The target was a Rad52/22 family double-strand break repair protein from Bacillaceae, possibly a single domain of it: MEGRTFESILQQLQEAFPEEVVRKRKINDKVTYSYIEVDHYVERLNHVAGNTWSWLLQKEPVLYDKEVLVIGTLDIMGAKRDGIGTAPLKKQNGAATNLKYAIRSASQDALRDACDLFGMGWKNLKHVKKPREGTTLSSNSPTCQKCKTPIPDNQLEWLQKNRINLYFCENCVPAHLRK

The starting binder was an antibody Fv with heavy and light variable domains: VH: QVQLVQSGAEVKKPGSSVKVSCKASGGTGSVNLIGWVRQAPGQGLEWVGSVYVDVGTTNYARKFQGRVTITADKSSNIAYMELTSLRFEDTAVYYCARAFLRIRDPRNFHLSYTMHVWGQGTTVTVSS VL: QSALTQPPSASGSPGQSVTISCTGTYNDVGFMNSVSWYQQHAGKVPKLMIFEVSKRPSGVPDRFSGSKSGNTASLTVSGLQAEDEADYYCSSYIDSLDIIVFGGGTKLTVL

The predicted pose of the binder on its target:
Amino acid sequence: MEGRTFESILQQLQEAFPEEVVRKRKINDKVTYSYIEVDHYVERLNHVAGNTWSWLLQKEPVLYDKEVLVIGTLDIMGAKRDGIGTAPLKKQNGAATNLKYAIRSASQDALRDACDLFGMGWKNLKHVKKPREGTTLSSNSPTCQKCKTPIPDNQLEWLQKNRINLYFCENCVPAHLRK
Amino acid sequence: QVQLVQSGAEVKKPGSSVKVSCKASGGTGSVNLIGWVRQAPGQGLEWVGSVYVDVGTTNYARKFQGRVTITADKSSNIAYMELTSLRFEDTAVYYCARAFLRIRDPRNFHLSYTMHVWGQGTTVTVSS
Amino acid sequence: QSALTQPPSASGSPGQSVTISCTGTYNDVGFMNSVSWYQQHAGKVPKLMIFEVSKRPSGVPDRFSGSKSGNTASLTVSGLQAEDEADYYCSSYIDSLDIIVFGGGTKLTVL
Repeated sequence: MEGRTFESILQQLQEAFPEEVVRKRKINDKVTYSYIEVDHYVERLNHVAGNTWSWLLQKEPVLYDKEVLVIGTLDIMGAKRDGIGTAPLKKQNGAATNLKYAIRSASQDALRDACDLFGMGWKNLKHVKKPREGTTLSSNSPTCQKCKTPIPDNQLEWLQKNRINLYFCENCVPAHLRK
Repeated sequence: QVQLVQSGAEVKKPGSSVKVSCKASGGTGSVNLIGWVRQAPGQGLEWVGSVYVDVGTTNYARKFQGRVTITADKSSNIAYMELTSLRFEDTAVYYCARAFLRIRDPRNFHLSYTMHVWGQGTTVTVSS
Repeated sequence: QSALTQPPSASGSPGQSVTISCTGTYNDVGFMNSVSWYQQHAGKVPKLMIFEVSKRPSGVPDRFSGSKSGNTASLTVSGLQAEDEADYYCSSYIDSLDIIVFGGGTKLTVL
């Protein structure tokens, strides 16, 4: 209300969600992705933006042979971002059997996509920190005081947990500091 | 602009069948949904069923289940309604209509089905 | 089958307002179901006047308005004109069943 700015609303929208609302879905044997159900995005929009947000579908769903596409516009305080969502169609005897579910699923996907353009869910679902730091090593990783090898993040956590103020790789930790 | 043109009037005997066509031309919506509505003489509108032309999905009113078959030819953009085992009370004007399907609410994801453009109607008369 | 109840007739003088009711149950009008209104002049095809309870298609005058309260939808025609004389049908799309139901129709006479 008075004193609310678009910047302040964005900052609140972009806050991390509780980790318990993050869901995982396995696409195949080796690919898993994380998502947040649309209900949590809507709840936050209502809480943070109140009556200053709206969601409008630009047109009818588009029906392709194997999928449905939905496009909608999320408006927050006059800032507009489009979201695009898709969902697969299942067919039996030449006719789509899940059409209404596919349309609804694509619509939910589109709203999440638009929310993503406002930065919602990034702290939970994206690695926004220096994502090119390598696996467990970064360009800023401290080096072992003894062998000068970069210390992996899991070893840095072990040193911190054991209150060791000196940088040692796993192999160089003095025996008296173990346990 | 979408236009719907239906096949001509039919006179049929009881127990026979009729097949009415509905050709859509001009711009269409993404869903390409055709509904069928009939109106007996002096009576109100009665929904028969529908087809999503591009994906083949159909729905029928319970009253007509087992006697009606609605089909479509995607390449020609023609929908068909076939009604079998005709009775005298099946005498009516049969309309096709281009319907819009909208998603109303992101939270509820409820659908809306409205018949925006109507064909001219096909009179089917069942008499002996 | 008609599950929606409309008065069989309604009337008003030019310039007045008339409201036509469409009453159903919770599962067809009262729930989140979409209600539409169609106008049909004698011998003509139906025309969509209102959709999604209260929205007007392009080209429909704003003197046509729709609303819903409980299990009853209403069409209000204000500033009646002679050309408003027609039959009016409500319909509901029952999303859970993917079906359409119509009301029995209301003949509106402009006196």

The site combined helical residues of the target (Val38, Asp39, Val42 and a stretch from Leu99 to Leu111), strand residues from Trp53 to Leu57, and loops at Glu60 to Leu63 and Gly94 to Ala96. Numbering runs sequentially along each chain rather than by an antibody convention. Binder residues are labelled heavy or light, and all others belong to the target. Every structure and outcome here was computed, not measured, and each effect came from comparing modelled interfaces.

The first variant changed heavy valine 55 to methionine, in CDR-H2, and predicted binding was greatly reduced. The valine had rested against Leu63 and Ala96 while its backbone hydrogen-bonded to that of Ala96. The mutant could not be placed reliably on the target, so its contacts were unknown. A long, flexible methionine may have been a poor fit where a compact side chain had let the two backbones meet. The starting design remained the running best.

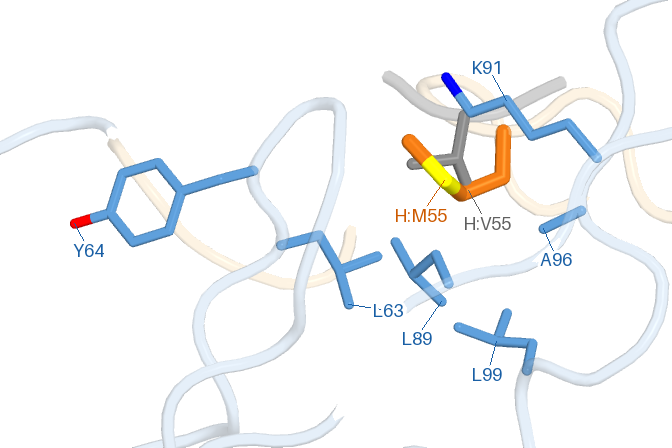
Heavy valine 55 to methionine near target Leu63, Ala96 and Leu99, with the old side chain gray, the new one orange and target residues blue. Dashes in these pictures mark polar contacts in a single prediction; the text follows the consensus of the predictions, so the two can differ.

Heavy serine 30 to tryptophan, in CDR-H1, was paired with light serine 96 to glutamine, in CDR-L3. This variant underperformed in silico and was dropped. Heavy Ser30 had lain against Glu60 and Val62, whereas light Ser96 had only grazed Lys100. A bulky indole could have crowded the target loop, but with both side chains enlarged and no dependable model of the complex, neither mutation could be singled out.

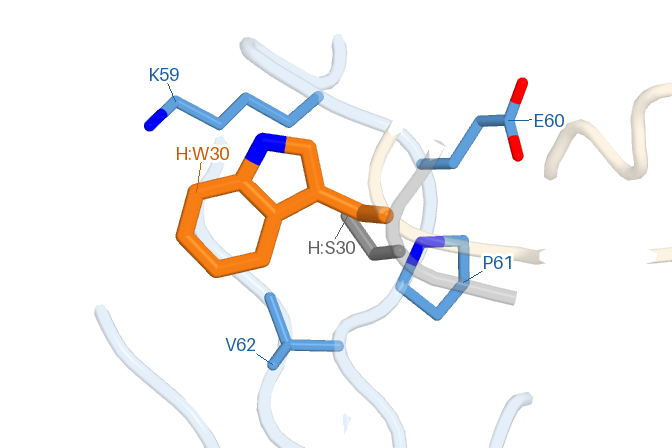
Heavy serine 30 to tryptophan beside target Glu60, Pro61 and Val62.

Changing heavy arginine 102 to glutamine, in CDR-H3, improved predicted binding. Neither residue made a persistent contact with the target, although a backbone hydrogen bond appeared elsewhere, between heavy Val31 and Pro61. The benefit was presumably indirect, perhaps through the loop's shape or the removal of a positive charge near a site containing Lys100 and Arg104. This variant became the running best.

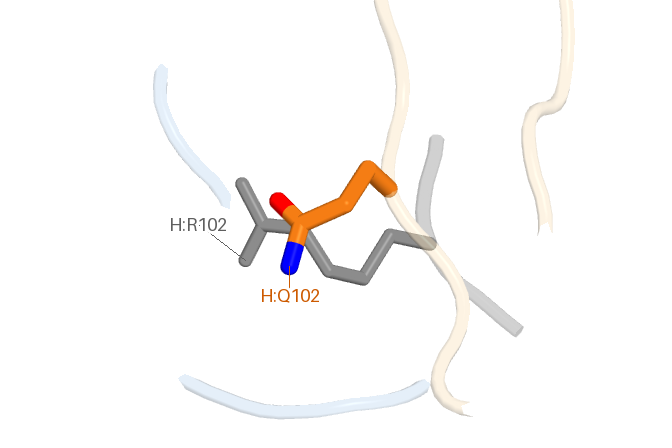
Heavy arginine 102 to glutamine, with no target residue near enough to be drawn.

With heavy threonine 57 changed to asparagine, in CDR-H2, predicted binding was essentially unchanged. The amide hydrogen-bonded to the backbone of Ala96 as the hydroxyl had, suggesting that either small polar group could serve. Heavy Val55 lost its contact with Leu63 at no evident net cost. The threonine was retained.

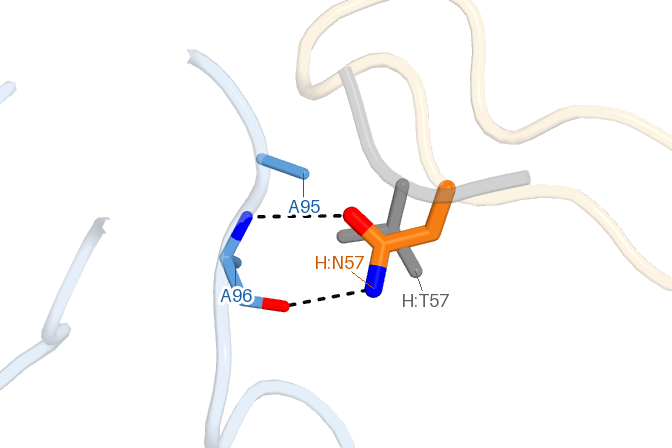
Heavy threonine 57 to asparagine beside target Ala95 and Ala96.

Heavy glycine 29 to asparagine, in CDR-H1, reduced predicted binding and was not kept. The glycine had formed a backbone hydrogen bond with the backbone of Leu63, whereas asparagine only brushed Val62 and Leu63. The bond from the heavy Leu101 backbone to Glu60 also disappeared. Glycine allows close approaches and backbone angles that other residues resist, so adding a side chain probably disturbed the fit along this target loop.

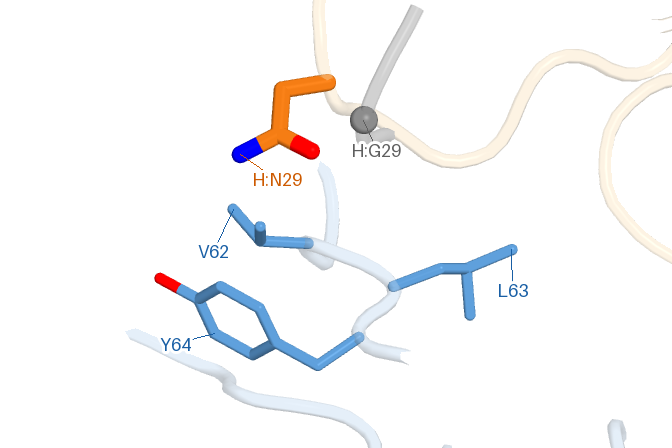
Heavy glycine 29 to asparagine alongside target Val62, Leu63 and Tyr64.

The next variant combined heavy aspartate 54 to asparagine, in CDR-H2, with heavy tyrosine 113 to proline, in CDR-H3, and performed about as well in silico as the running best. Heavy Asn54 came just within reach of Leu63, where the aspartate had made no lasting contact, and the proline gave up the tyrosine's marginal contact with Ile103. Heavy Val55 also picked up Leu99. Both mutated positions appeared peripheral, and neither mutation was carried forward.

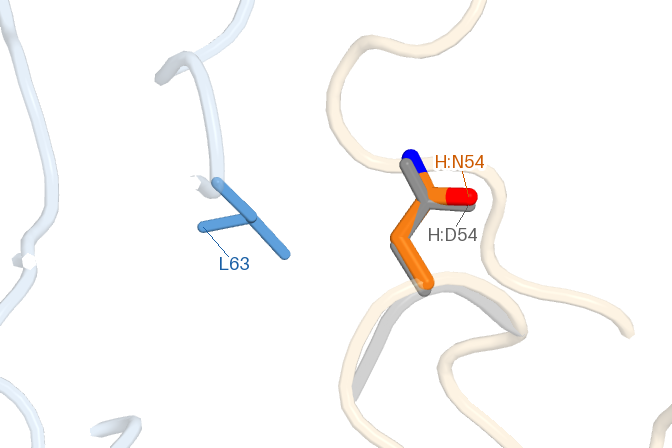
Heavy aspartate 54 to asparagine near target Leu63.

Heavy valine 55 to proline, together with heavy phenylalanine 100 to tyrosine in CDR-H3, cut predicted binding sharply and was discarded. No trustworthy arrangement of the complex emerged. Proline lacks an amide hydrogen and constrains the chain, so it could have disrupted the backbone pairing of heavy Val55 with Ala96. That would agree with the sensitivity seen with methionine, although the hydroxyl added to the ring that had lain against Glu60 might also have contributed.

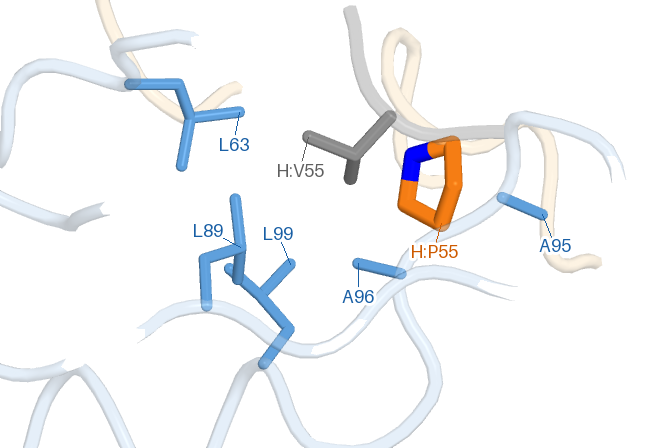
Heavy valine 55 to proline among target Leu63, Ala95, Ala96 and Leu99.

A variant carrying heavy glycine 29 to methionine and light aspartate 95 to glutamate, in CDR-L3, also underperformed badly in silico and was set aside. Light Asp95 had formed salt bridges with Lys100 and Arg104, plus a hydrogen bond from its backbone to Lys100. Glutamate preserved the charge but lengthened its reach, while methionine replaced the glycine that had paired with Leu63. The binding position was too uncertain to show which mutation did the harm.

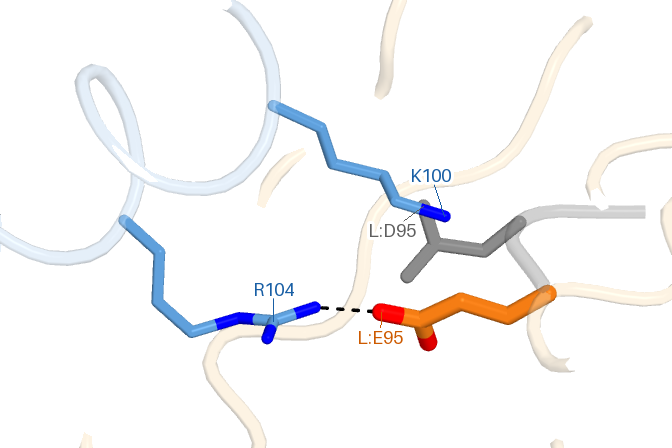
Light aspartate 95 to glutamate facing target Lys100 and Arg104.

On its own, light aspartate 95 to asparagine reduced predicted binding. The backbone hydrogen bond to Lys100 survived, but the salt bridges to Lys100 and Arg104 were lost. Because asparagine is nearly the same size and shape as aspartate, this comparison pointed to the negative charge as the useful feature. The running best stood.

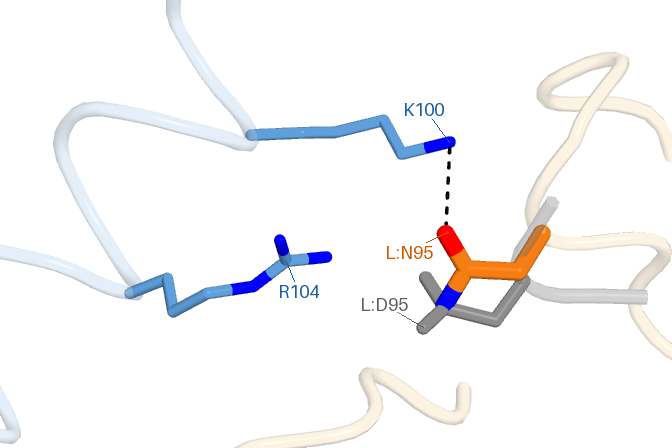
Light aspartate 95 to asparagine next to target Lys100 and Arg104.

When light aspartate 95 was changed to leucine, predicted binding fell steeply, and the aspartate again stayed. This time the complex could not be modelled with confidence. Leucine offered neither a charge nor a polar group to Lys100 and Arg104, which may explain why it fared worse than asparagine beside these basic side chains.

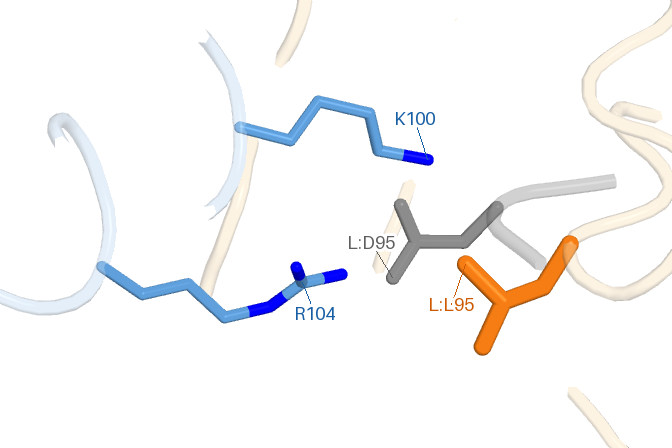
Light aspartate 95 to leucine near target Lys100 and Arg104, with the variant overlaid on the earlier design's pose.

In CDR-H3, heavy arginine 107 to phenylalanine combined with heavy phenylalanine 109 to leucine underperformed the running best in silico and was rejected. The new heavy Phe107 kept the arginine's contact with Val42 and reached Trp53 as well. However, heavy Phe109 had spread across Arg104, Ser107, Gln108 and Leu111, with its backbone hydrogen-bonded to Arg104, and the smaller leucine retained only the packing against Arg104. The lost coverage of this helix seemed the likelier cause, though the mutations were not tested separately.

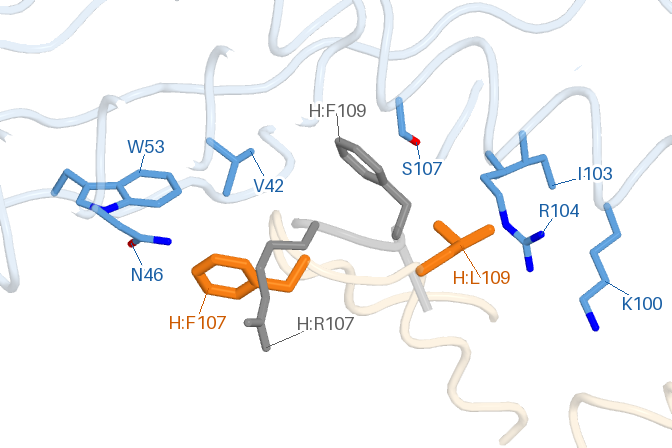
Heavy phenylalanine 109 to leucine and heavy arginine 107 to phenylalanine, with target Val42, Trp53, Arg104 and Ser107.

Heavy arginine 107 to proline with heavy leucine 111 to phenylalanine, both in CDR-H3, greatly improved predicted binding. The proline nestled against Val38 and Asp39 as well as Val42, and the phenylalanine covered Lys100 and Ile103, as the leucine had. Nearby, heavy Pro106 gained a contact with target Leu111, the heavy Asn108 backbone bonded to Arg104, and heavy Phe109 traded its packing on Arg104 for Trp55. Heavy Phe100 drew away from Glu60. Consecutive prolines may have stiffened the loop in a complementary shape, and the aromatic ring may have filled its space better, but their shares could not be separated. Both entered the running best.

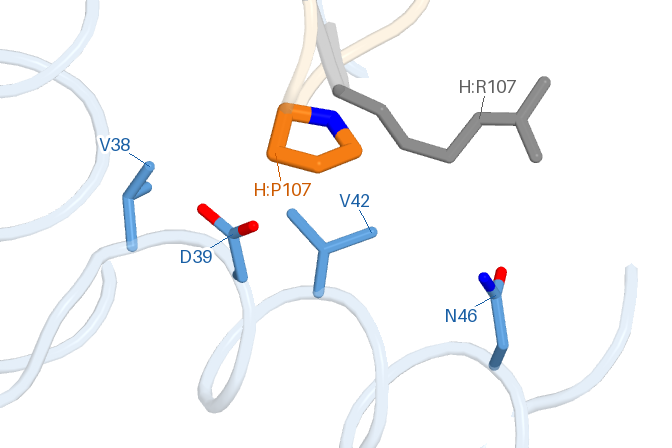
Heavy arginine 107 to proline against target Val38, Asp39 and Val42.

Predicted binding was improved again by heavy isoleucine 103 to valine, in CDR-H3, together with light valine 29 to alanine, in CDR-L1. The valine kept the isoleucine's contact with Leu57, and light position 29 had no regular contact before or after. Heavy Gln102 now lay against Leu57 and hydrogen-bonded to its backbone, heavy Phe100 returned to Glu60, and heavy Phe109 left Trp55. The shorter side chain at heavy 103 may have let the loop settle against the strand, although an indirect effect of the light mutation remained possible. Both were carried forward.

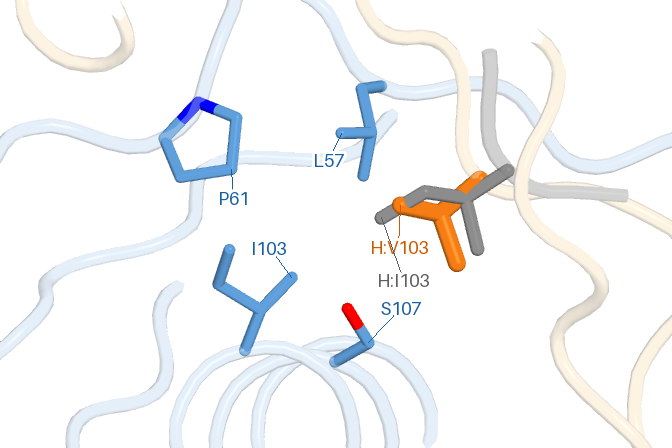
Heavy isoleucine 103 to valine among target Leu57, Pro61, Ile103 and Ser107.

Heavy tyrosine 52 to serine, in CDR-H2, along with heavy valine 103 to threonine, reduced predicted binding severely and was not adopted. The serine scarcely reached Leu99, which the tyrosine ring had covered. The threonine left Leu57 to hydrogen-bond with Ser107, and heavy Leu101 lost its backbone bond to Glu60 and its packing against Pro61 and Ile103. Light Asp98 gained a salt bridge to Lys100. The new polar interactions apparently could not repay the lost hydrophobic contact, to which both mutations may have contributed.

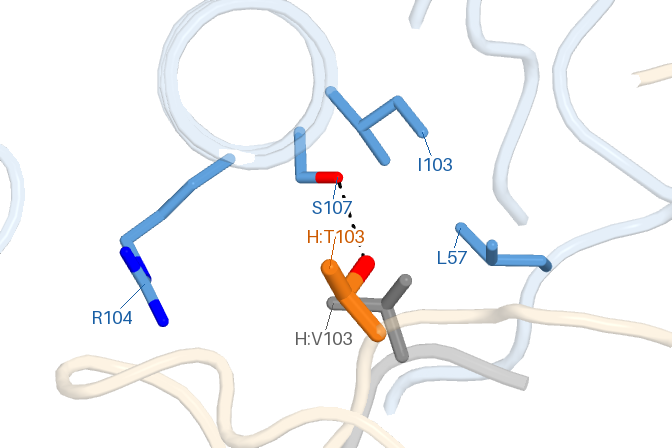
Heavy valine 103 to threonine near target Leu57, Ile103 and Ser107.

Heavy phenylalanine 100 to glutamate left predicted binding about the same. The glutamate lay against Glu60 as the ring had, and light Asp98 gained a contact with Lys100. Two neighbouring acids might have been expected to repel, and the contacts did not explain the tolerance, though it suggested that the ring was dispensable. The phenylalanine stayed.

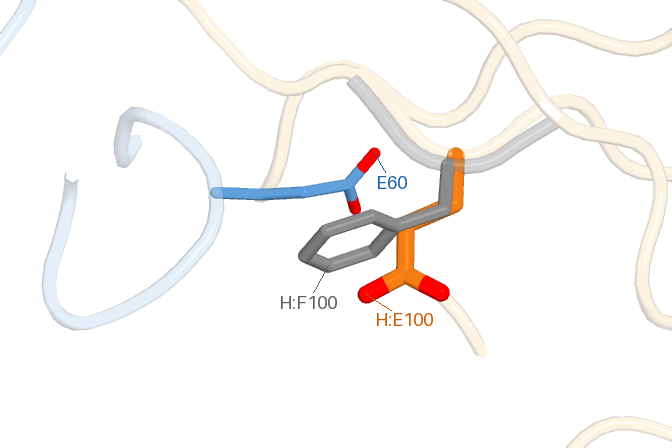
Heavy phenylalanine 100 to glutamate beside target Glu60.

The best design overall carried heavy arginine 102 to glutamine, isoleucine 103 to valine, arginine 107 to proline and leucine 111 to phenylalanine, plus light valine 29 to alanine. It far outperformed the starting antibody in silico, and its interface was modelled with confidence.

Its sequence was: VH: QVQLVQSGAEVKKPGSSVKVSCKASGGTGSVNLIGWVRQAPGQGLEWVGSVYVDVGTTNYARKFQGRVTITADKSSNIAYMELTSLRFEDTAVYYCARAFLQVRDPPNFHFSYTMHVWGQGTTVTVSS VL: QSALTQPPSASGSPGQSVTISCTGTYNDAGFMNSVSWYQQHAGKVPKLMIFEVSKRPSGVPDRFSGSKSGNTASLTVSGLQAEDEADYYCSSYIDSLDIIVFGGGTKLTVL

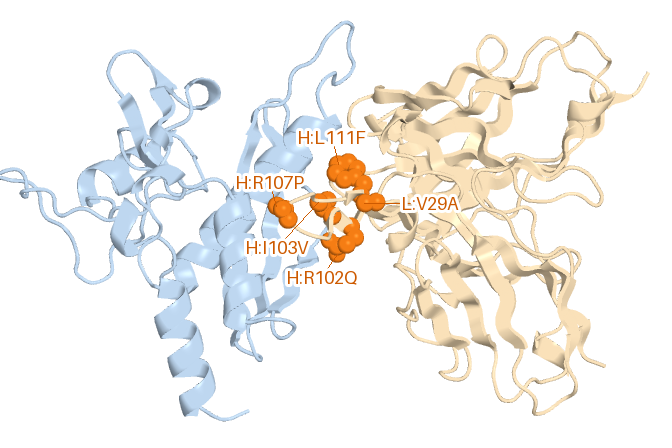
The whole final complex, with the target pale blue, the binder pale orange and side chains that differ from the start shown as orange spheres.

Against this target, the predictions favored a largely nonpolar CDR-H3 spread over the helices and strand: heavy Leu101 against Pro61 and Ile103, a small hydrophobic residue at heavy 103 against Leu57, prolines at heavy 106 and 107 by Trp53, Trp55 and Val42, and aromatic rings at heavy 109 and 111 along the helix from Lys100 to Leu111. Neutral glutamine was preferred to arginine at heavy 102. Around this core, they favored aspartate at light 95 for Lys100 and Arg104, glycine at heavy 29 beside Leu63, and compact valine at heavy 55 with a small polar residue at heavy 57 for Ala96. The best design also kept heavy Tyr52 on Leu99 and the salt bridge from heavy Arg98 to Glu60, neither tested alone. The predictions argued against neutralizing light 95, enlarging heavy 29 or 55, and, less certainly because the mutations came in pairs, shrinking the aromatic contacts or exchanging hydrophobic packing for polar bonds.